The target was a DUF3558 domain-containing protein from Corynebacterium.

Target sequence: MGKRTTSALCVLAVGLLAGCAAEGGEPVAEVAEPEVPAFHFASGTLELGDFDPDTLGDNLFDPCTEISAEEYAAAGMTGVESLEPRQAIGEEVSRDCSVDDLEDGITQLVSATRTNLDVTTAALANDEVDFPVSAVPGLFTHRNKSINDEMCVAQVDTRRGGLAVGISLRGVKKSQYDPCELATGQLESLYGASTQNRKSANDRS

Starting binder sequence: MDDFEKLFKLVEKAEGLAKDDPDLKLYLAMIVKDIRDGKDDDFDEIFDEIVNLMNITGFSEEDAEEIAEEFLKKNEKK

Structure prediction before any mutation:
Amino acid sequence: MGKRTTSALCVLAVGLLAGCAAEGGEPVAEVAEPEVPAFHFASGTLELGDFDPDTLGDNLFDPCTEISAEEYAAAGMTGVESLEPRQAIGEEVSRDCSVDDLEDGITQLVSATRTNLDVTTAALANDEVDFPVSAVPGLFTHRNKSINDEMCVAQVDTRRGGLAVGISLRGVKKSQYDPCELATGQLESLYGASTQNRKSANDRS
Amino acid sequence: MDDFEKLFKLVEKAEGLAKDDPDLKLYLAMIVKDIRDGKDDDFDEIFDEIVNLMNITGFSEEDAEEIAEEFLKKNEKK
Repeated sequence: MGKRTTSALCVLAVGLLAGCAAEGGEPVAEVAEPEVPAFHFASGTLELGDFDPDTLGDNLFDPCTEISAEEYAAAGMTGVESLEPRQAIGEEVSRDCSVDDLEDGITQLVSATRTNLDVTTAALANDEVDFPVSAVPGLFTHRNKSINDEMCVAQVDTRRGGLAVGISLRGVKKSQYDPCELATGQLESLYGASTQNRKSANDRS
Repeated sequence: MDDFEKLFKLVEKAEGLAKDDPDLKLYLAMIVKDIRDGKDDDFDEIFDEIVNLMNITGFSEEDAEEIAEEFLKKNEKK
């Protein structure tokens, strides 16, 4: 079965005067791959990478307002609203957003935290931080077993704080699910949805 | 706001303790969400979460009783 073979090897830095193949010379090799890992929200690009907790200040990302309901829905998340009082009390450690339960008995949050990977690994035991294989570069999971065995957080650090999904299990769900796998999956869905939106926007022009 | 005022005081007090423990802050947020959602089938679990939080943070017996009373009142309004 013949697939079209497009000759895209015309490199015209040459002074050779020999013409390339007569394909019309249109560049068709537009590969829309992300060059820099980032979330691409309508509110702006959120680049993945480390941040300094001491200088973050008012630059902390607000997942409750900087990700739209439509963007959340593309990742399978609904009912997003802020949990904390709106004052500095709620922002001293993190900005937390209520999200509709993933299923009855599976509580879900999206958060932006002022604590990065280094602070987290310094605070927790080795078996409380994990680095699963993920399409999200630098994703790590953490839990504090002295607090709760039924909760886990998936986090990736960004220039504007750690973007995280928290999952907590209640009732019979405790024996049915791994909260770290669920949290990882939710953060991956958010990242994947934001990356697909960027490809669509670039193609429109 | 009276139904949740004592819970928010718990969150405020415990958030100061959670400056170096990001999982504690998210645990507090999970408890707040579960209480706001008013899940009757989950009442015993939510109460156990509040008791666990009090043990972790060293809240006074009076604070624990106030929070438990707020939670029981919400359950009775069902």

All structures and effects on binding described here were computed, not measured, and may be mistaken.

The first candidate carried E15→R in the binder's first helix, where the glutamate lay against target G90 and V93. It ranked lower than the starting design, which remained the baseline. The arginine found no lasting partner, and binder K25 lost its hydrogen bond to the backbone of target S94. Reversing the charge may have disturbed the nearby lysine.

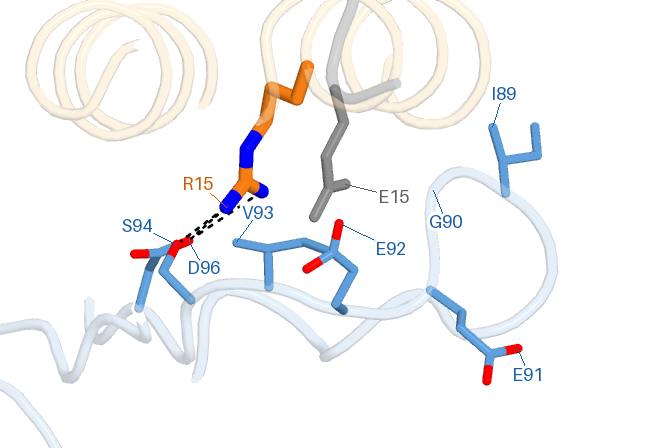
E15→R near target G90, V93 and S94, with the old side chain in gray, the new one in orange and target residues in blue. Only one of the repeated predictions is pictured each time, with dashes for its possible hydrogen bonds; the text counts only contacts that most of the models share.

The next candidate combined Y27→F and M30→L in the second helix. The tyrosine had touched target I147, N148 and M151, while the methionine spread across T107, L109, M151 and G166 through S168. The modelled interaction got stronger, and this design became the baseline. F27 kept I147 and M151 and reached R143, N144 and V153, while L30 settled on a smaller, largely nonpolar patch of L109, M151, G166 and I167. Binder D34 also gained a hydrogen bond to target S168, perhaps because leucine left it room. This comparison alone could not divide the credit between the mutations.

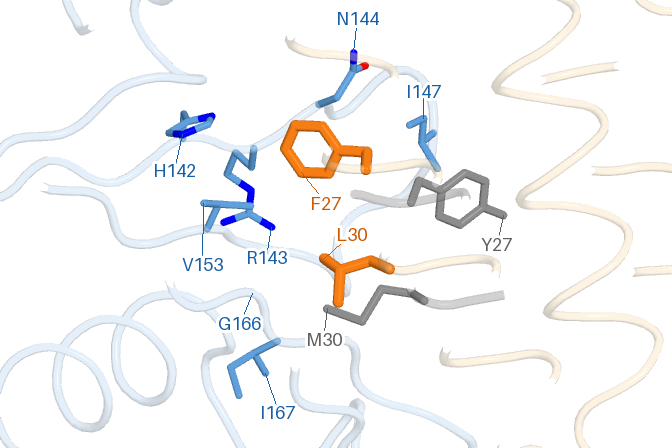
Y27→F and M30→L beside target R143, N144, I147, V153, G166 and I167.

F27→V was then paired with K33→E. The phenylalanine covered the target surface between R143 and V153, and the lysine formed a salt bridge with target D101 and hydrogen bonds to the backbone of V99 and Q108. The result was a predicted loss. Valine reached only I147, and glutamate, though hydrogen-bonded to S98, gave up the salt bridge and both backbone bonds. Either the smaller side chain or the negative charge near D101 could have been responsible.

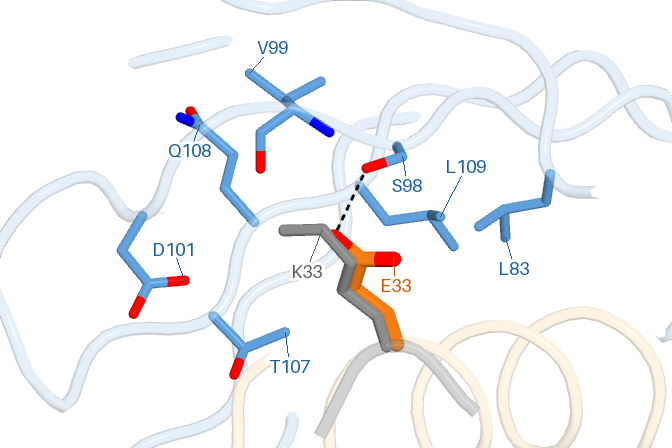
K33→E among target S98, V99, D101, T107 and Q108.

In the first helix, F8→I replaced a ring that rested on target P85. This candidate was expected to be a weaker binder. Isoleucine touched the same proline, so the contacts offered little explanation, although a flat aromatic face may suit a proline ring better than a branched chain does.

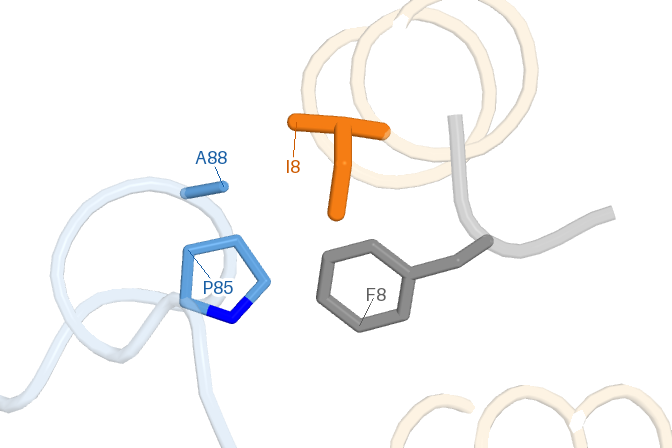
F8→I near target P85 and A88, with the old binder laid onto the new pose.

I56→N altered a third-helix residue that leaned on S146 and I147 in a target loop. The modelled interaction got much weaker. Asparagine stayed against S146 and hydrogen-bonded to its backbone, but lost I147. A polar bond at this spot was apparently a poor exchange for nonpolar contact between two isoleucines.

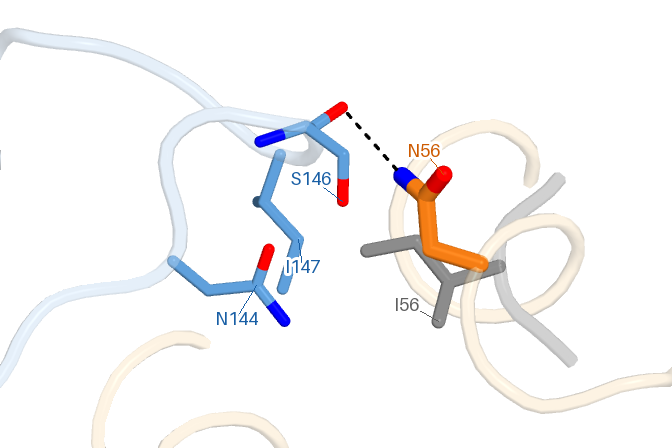
I56→N next to target N144, S146 and I147.

Another candidate joined L30→Y with E45→L. The leucine occupied the patch around target L109 and M151, and the glutamate, in the third helix, made a salt bridge with target K174 and a hydrogen bond to the backbone of G171. It ranked far lower. Y30 bonded to the backbone of G166 and S168, but the binder sat differently, and its F27 came away from target R143, N144 and V153. L45 touched only R170. The tyrosine may have been too bulky, though the loss of the glutamate's polar links could also have mattered.

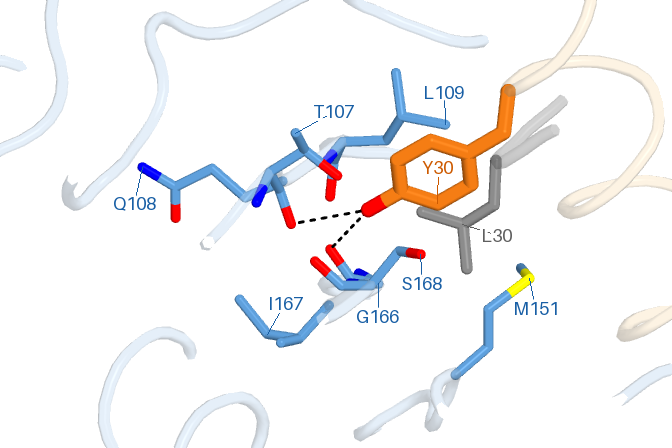
L30→Y against target T107, L109, M151, G166 and S168.

L30→A, made alone, shortened the side chain that met target L109, M151, G166 and I167. A large predicted loss followed. Alanine reached only T107, the binder moved on the target, and its F27 parted from target R143 and N144. A methyl group was probably too small to fill the patch and hold the helix in position.

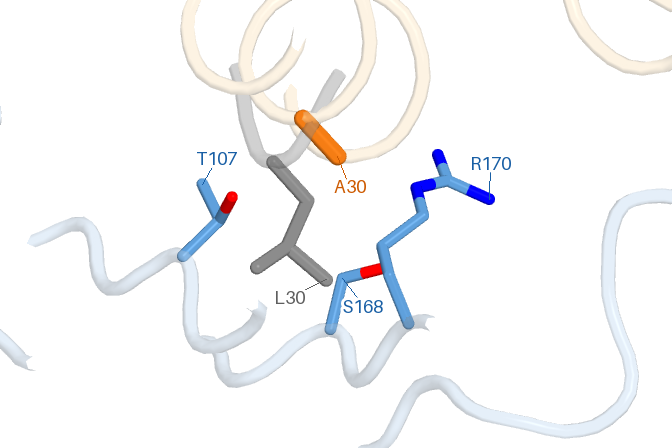
L30→A near target T107, S168 and R170, with the old binder laid onto the new pose.

One position along, I31→F changed a residue whose only target partner was M151. The mutation was expected to hurt considerably. The ring still touched M151 and found nothing new, while binder V32 lost contact with target L83 and binder D42 no longer lay against R170. The extra bulk may have disturbed how the binder's helices fitted together.

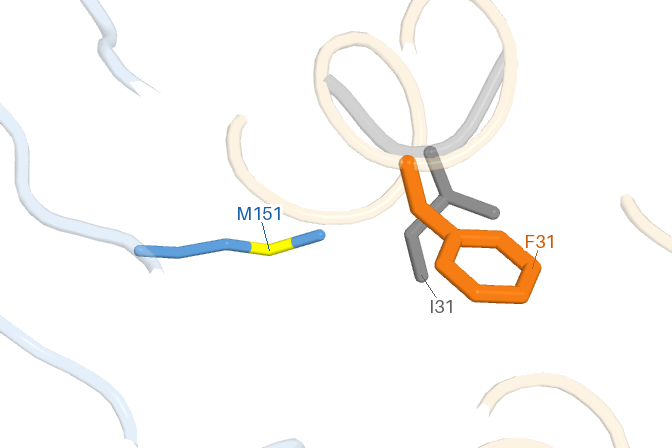
I31→F beside target M151.

K25→E and K39→F were introduced together. K25, in the second helix, lay along target V93, and K39, in the following loop, formed a salt bridge with target D104. This candidate was expected to be a much weaker binder. E25 kept V93 and bonded through its backbone to R86, but F39 had no consistent partner, and binder L30 lost target L109. Removing two positive charges probably suited this acidic surface poorly, although their separate effects were unknown.

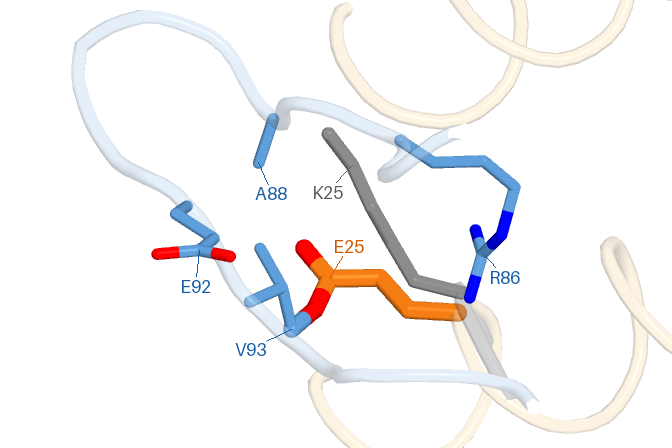
K25→E near target R86, A88, E92 and V93.

The following candidate carried E15→S and A29→G. In this baseline the glutamate had no persistent contact with the target, while the alanine, in the second helix, sat against target D96. It ranked lower. Serine likewise found no partner, and glycine left D96 and only grazed L83 and L109. Both replacements favor helices less than the residues they displaced, so a less stable binder was one possible cause.

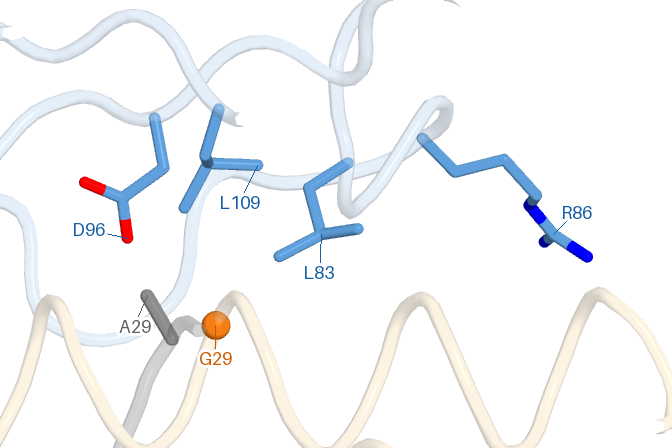
A29→G among target L83, R86, D96 and L109.

F27→Y returned the hydroxyl to the ring that lay against target R143, N144, I147, M151 and V153. This was a predicted gain, and the candidate became the baseline. The tyrosine kept all those partners except M151, and made hydrogen bonds to the H142 side chain and the backbone of H142 and R143. Binder K25 also gained a hydrogen bond to target S94 and a salt bridge with D96. The site seemed to reward a ring with a polar tip. With position 27 restored, the earlier improvement could be traced to M30→L, which may have let the tyrosine sit differently than it had at the start.

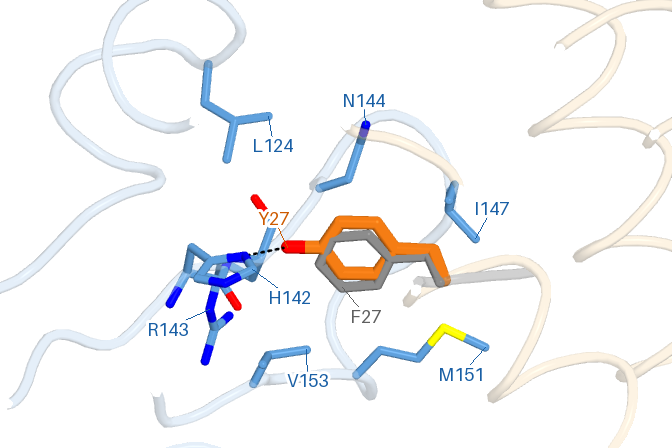
F27→Y beside target H142, R143, N144, I147 and V153.

Two conservative mutations, I31→L and I56→V, came next. The first isoleucine touched target M151, and the second touched S146 and I147. The modelled interaction weakened sharply. L31 retained M151, whereas V56 kept I147 but lost S146, and binder L26 came away from target T113. Neither mutation could be blamed alone, but together with I56→N the result suggested that position 56 needed to cover both loop residues.

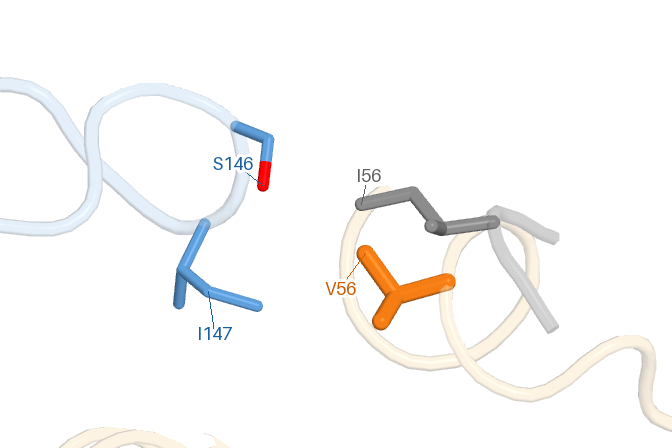
I56→V next to target S146 and I147, with the old binder laid onto the new pose.

L26→F enlarged a second-helix residue that rested on the target strands at T113 and V153. The candidate ranked far below the baseline. The ring kept V153 and reached S111 and A164, but the binder was repositioned and its K25 lost the hydrogen bond to target S94. The space probably could not take a phenylalanine without displacing the helix.

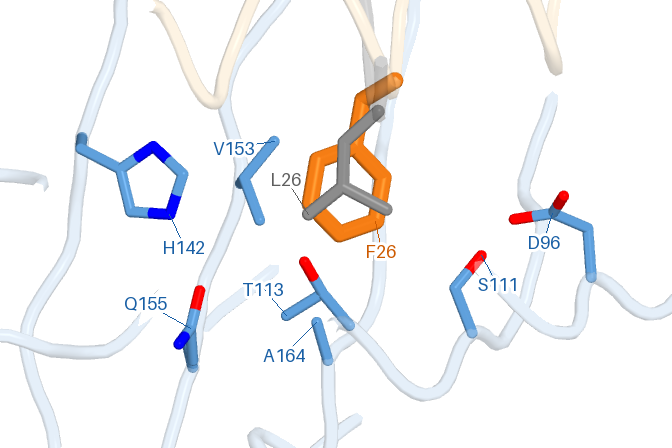
L26→F among target S111, T113, V153 and A164.

Farther along that helix, D34→G removed a side chain that hydrogen-bonded to target T107 and S168 and formed a salt bridge with R170. The predicted loss was large. Glycine merely brushed T107 and R170, and binder K33 lost its bond to the backbone of target Q108. The carboxylate had probably anchored this end of the helix, and glycine may also have loosened the helix itself.

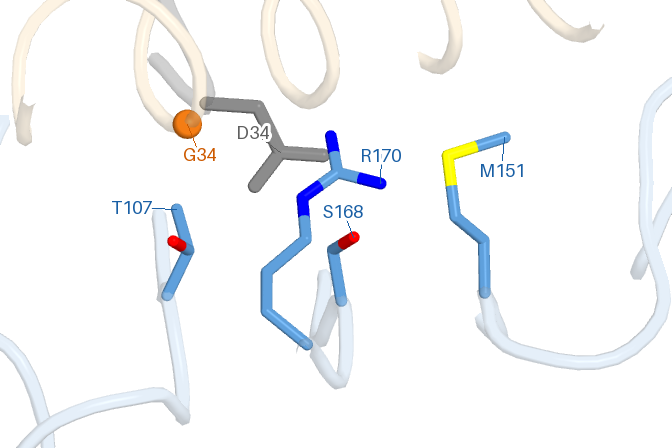
D34→G near target T107, S168 and R170.

F4→V and E12→K changed two first-helix residues, neither of which had a regular partner on the target. The pair was expected to hurt substantially. V4 stayed clear of the target and K12 only skimmed I89, so the interface did not account for the outcome. The cause may have lain in the binder's own fold or charge balance.

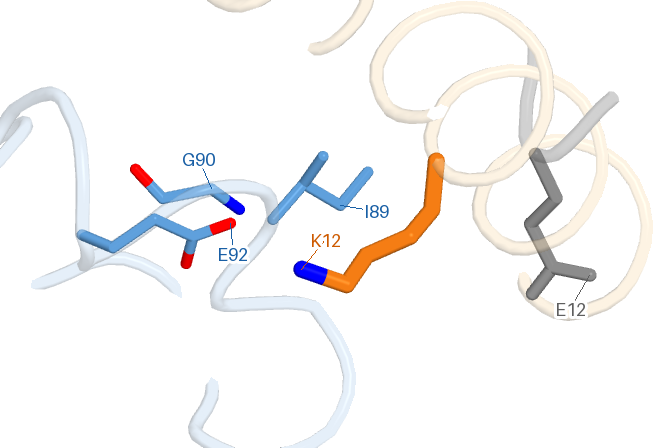
E12→K near target I89, G90 and E92.

In the third helix, N52→Q lengthened an amide side chain that lay against target I147 and hydrogen-bonded to its backbone. This candidate was predicted to bind much more weakly. Glutamine preserved both interactions, but binder E15, P22 and D23 lost their contacts with target A88, V93 and A123, respectively. Keeping the same bond with a longer chain may have strained the fit elsewhere.

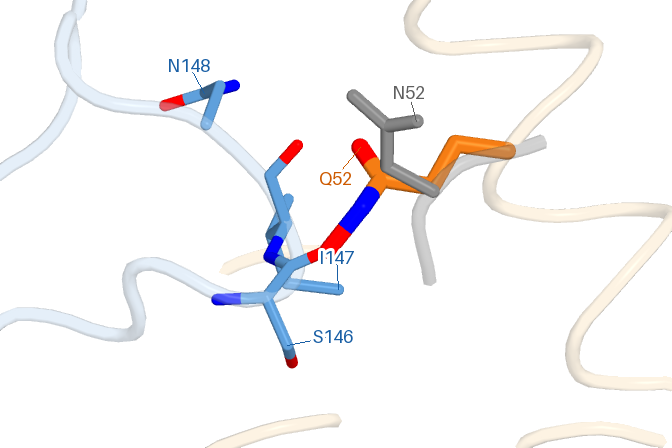
N52→Q beside target S146, I147 and N148.

Y27→S exchanged the aromatic residue bonded to target H142 and R143, and resting on N144, I147 and V153, for a small one that also bears a hydroxyl. The modelled interaction became far weaker. Serine made only fleeting contact with I147 and M151, and the binder adopted a different placement. The hydroxyl seemed useful only when a ring filled the site and carried it to its partners.

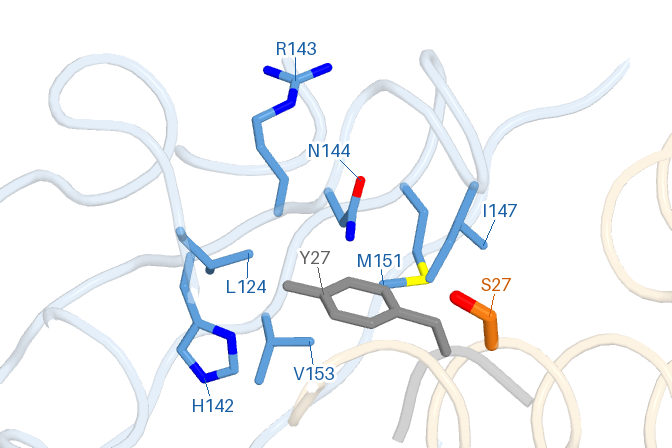
Y27→S among target H142, R143, N144, I147, M151 and V153.

The best design overall was therefore the baseline established by F27→Y. It differed from the starting binder only by M30→L, yet ranked far higher, and its interface was predicted with confidence.

Final binder sequence: MDDFEKLFKLVEKAEGLAKDDPDLKLYLALIVKDIRDGKDDDFDEIFDEIVNLMNITGFSEEDAEEIAEEFLKKNEKK

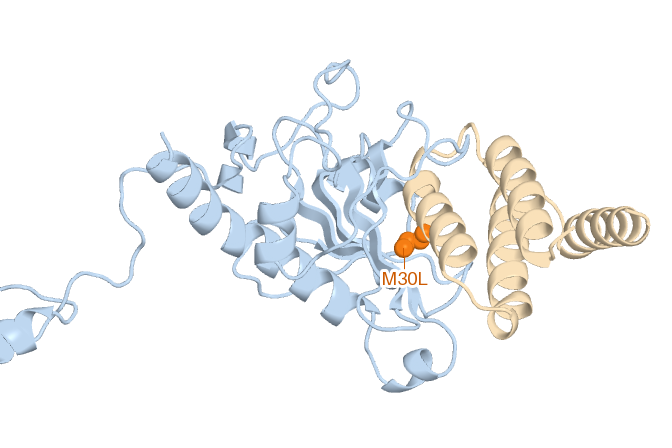
The final complex, with the target in pale blue, the binder in pale orange and the side chain changed by M30→L as orange spheres.

The predictions favored a binder whose second helix fitted the target's strands closely. Position 30 did best with leucine on target L109, M151, G166 and I167, position 26 with leucine on T113 and V153, and position 27 with tyrosine bonding to H142 and R143. Around this center, they favored an aspartate at 34 facing target T107, S168 and R170. Binder K25, K33 and E45 paired with target D96, D101 and K174, although each was changed only alongside another mutation. The target loop at S146 and I147 was best matched by isoleucine at 56 and the short amide of asparagine at 52. The changes to avoid, by these predictions, were added bulk at 26 or 31, small side chains at 27 or 30, the loss of charged partners and glycine in the second helix. Even the first helix, with its sparse contacts, ranked best unchanged.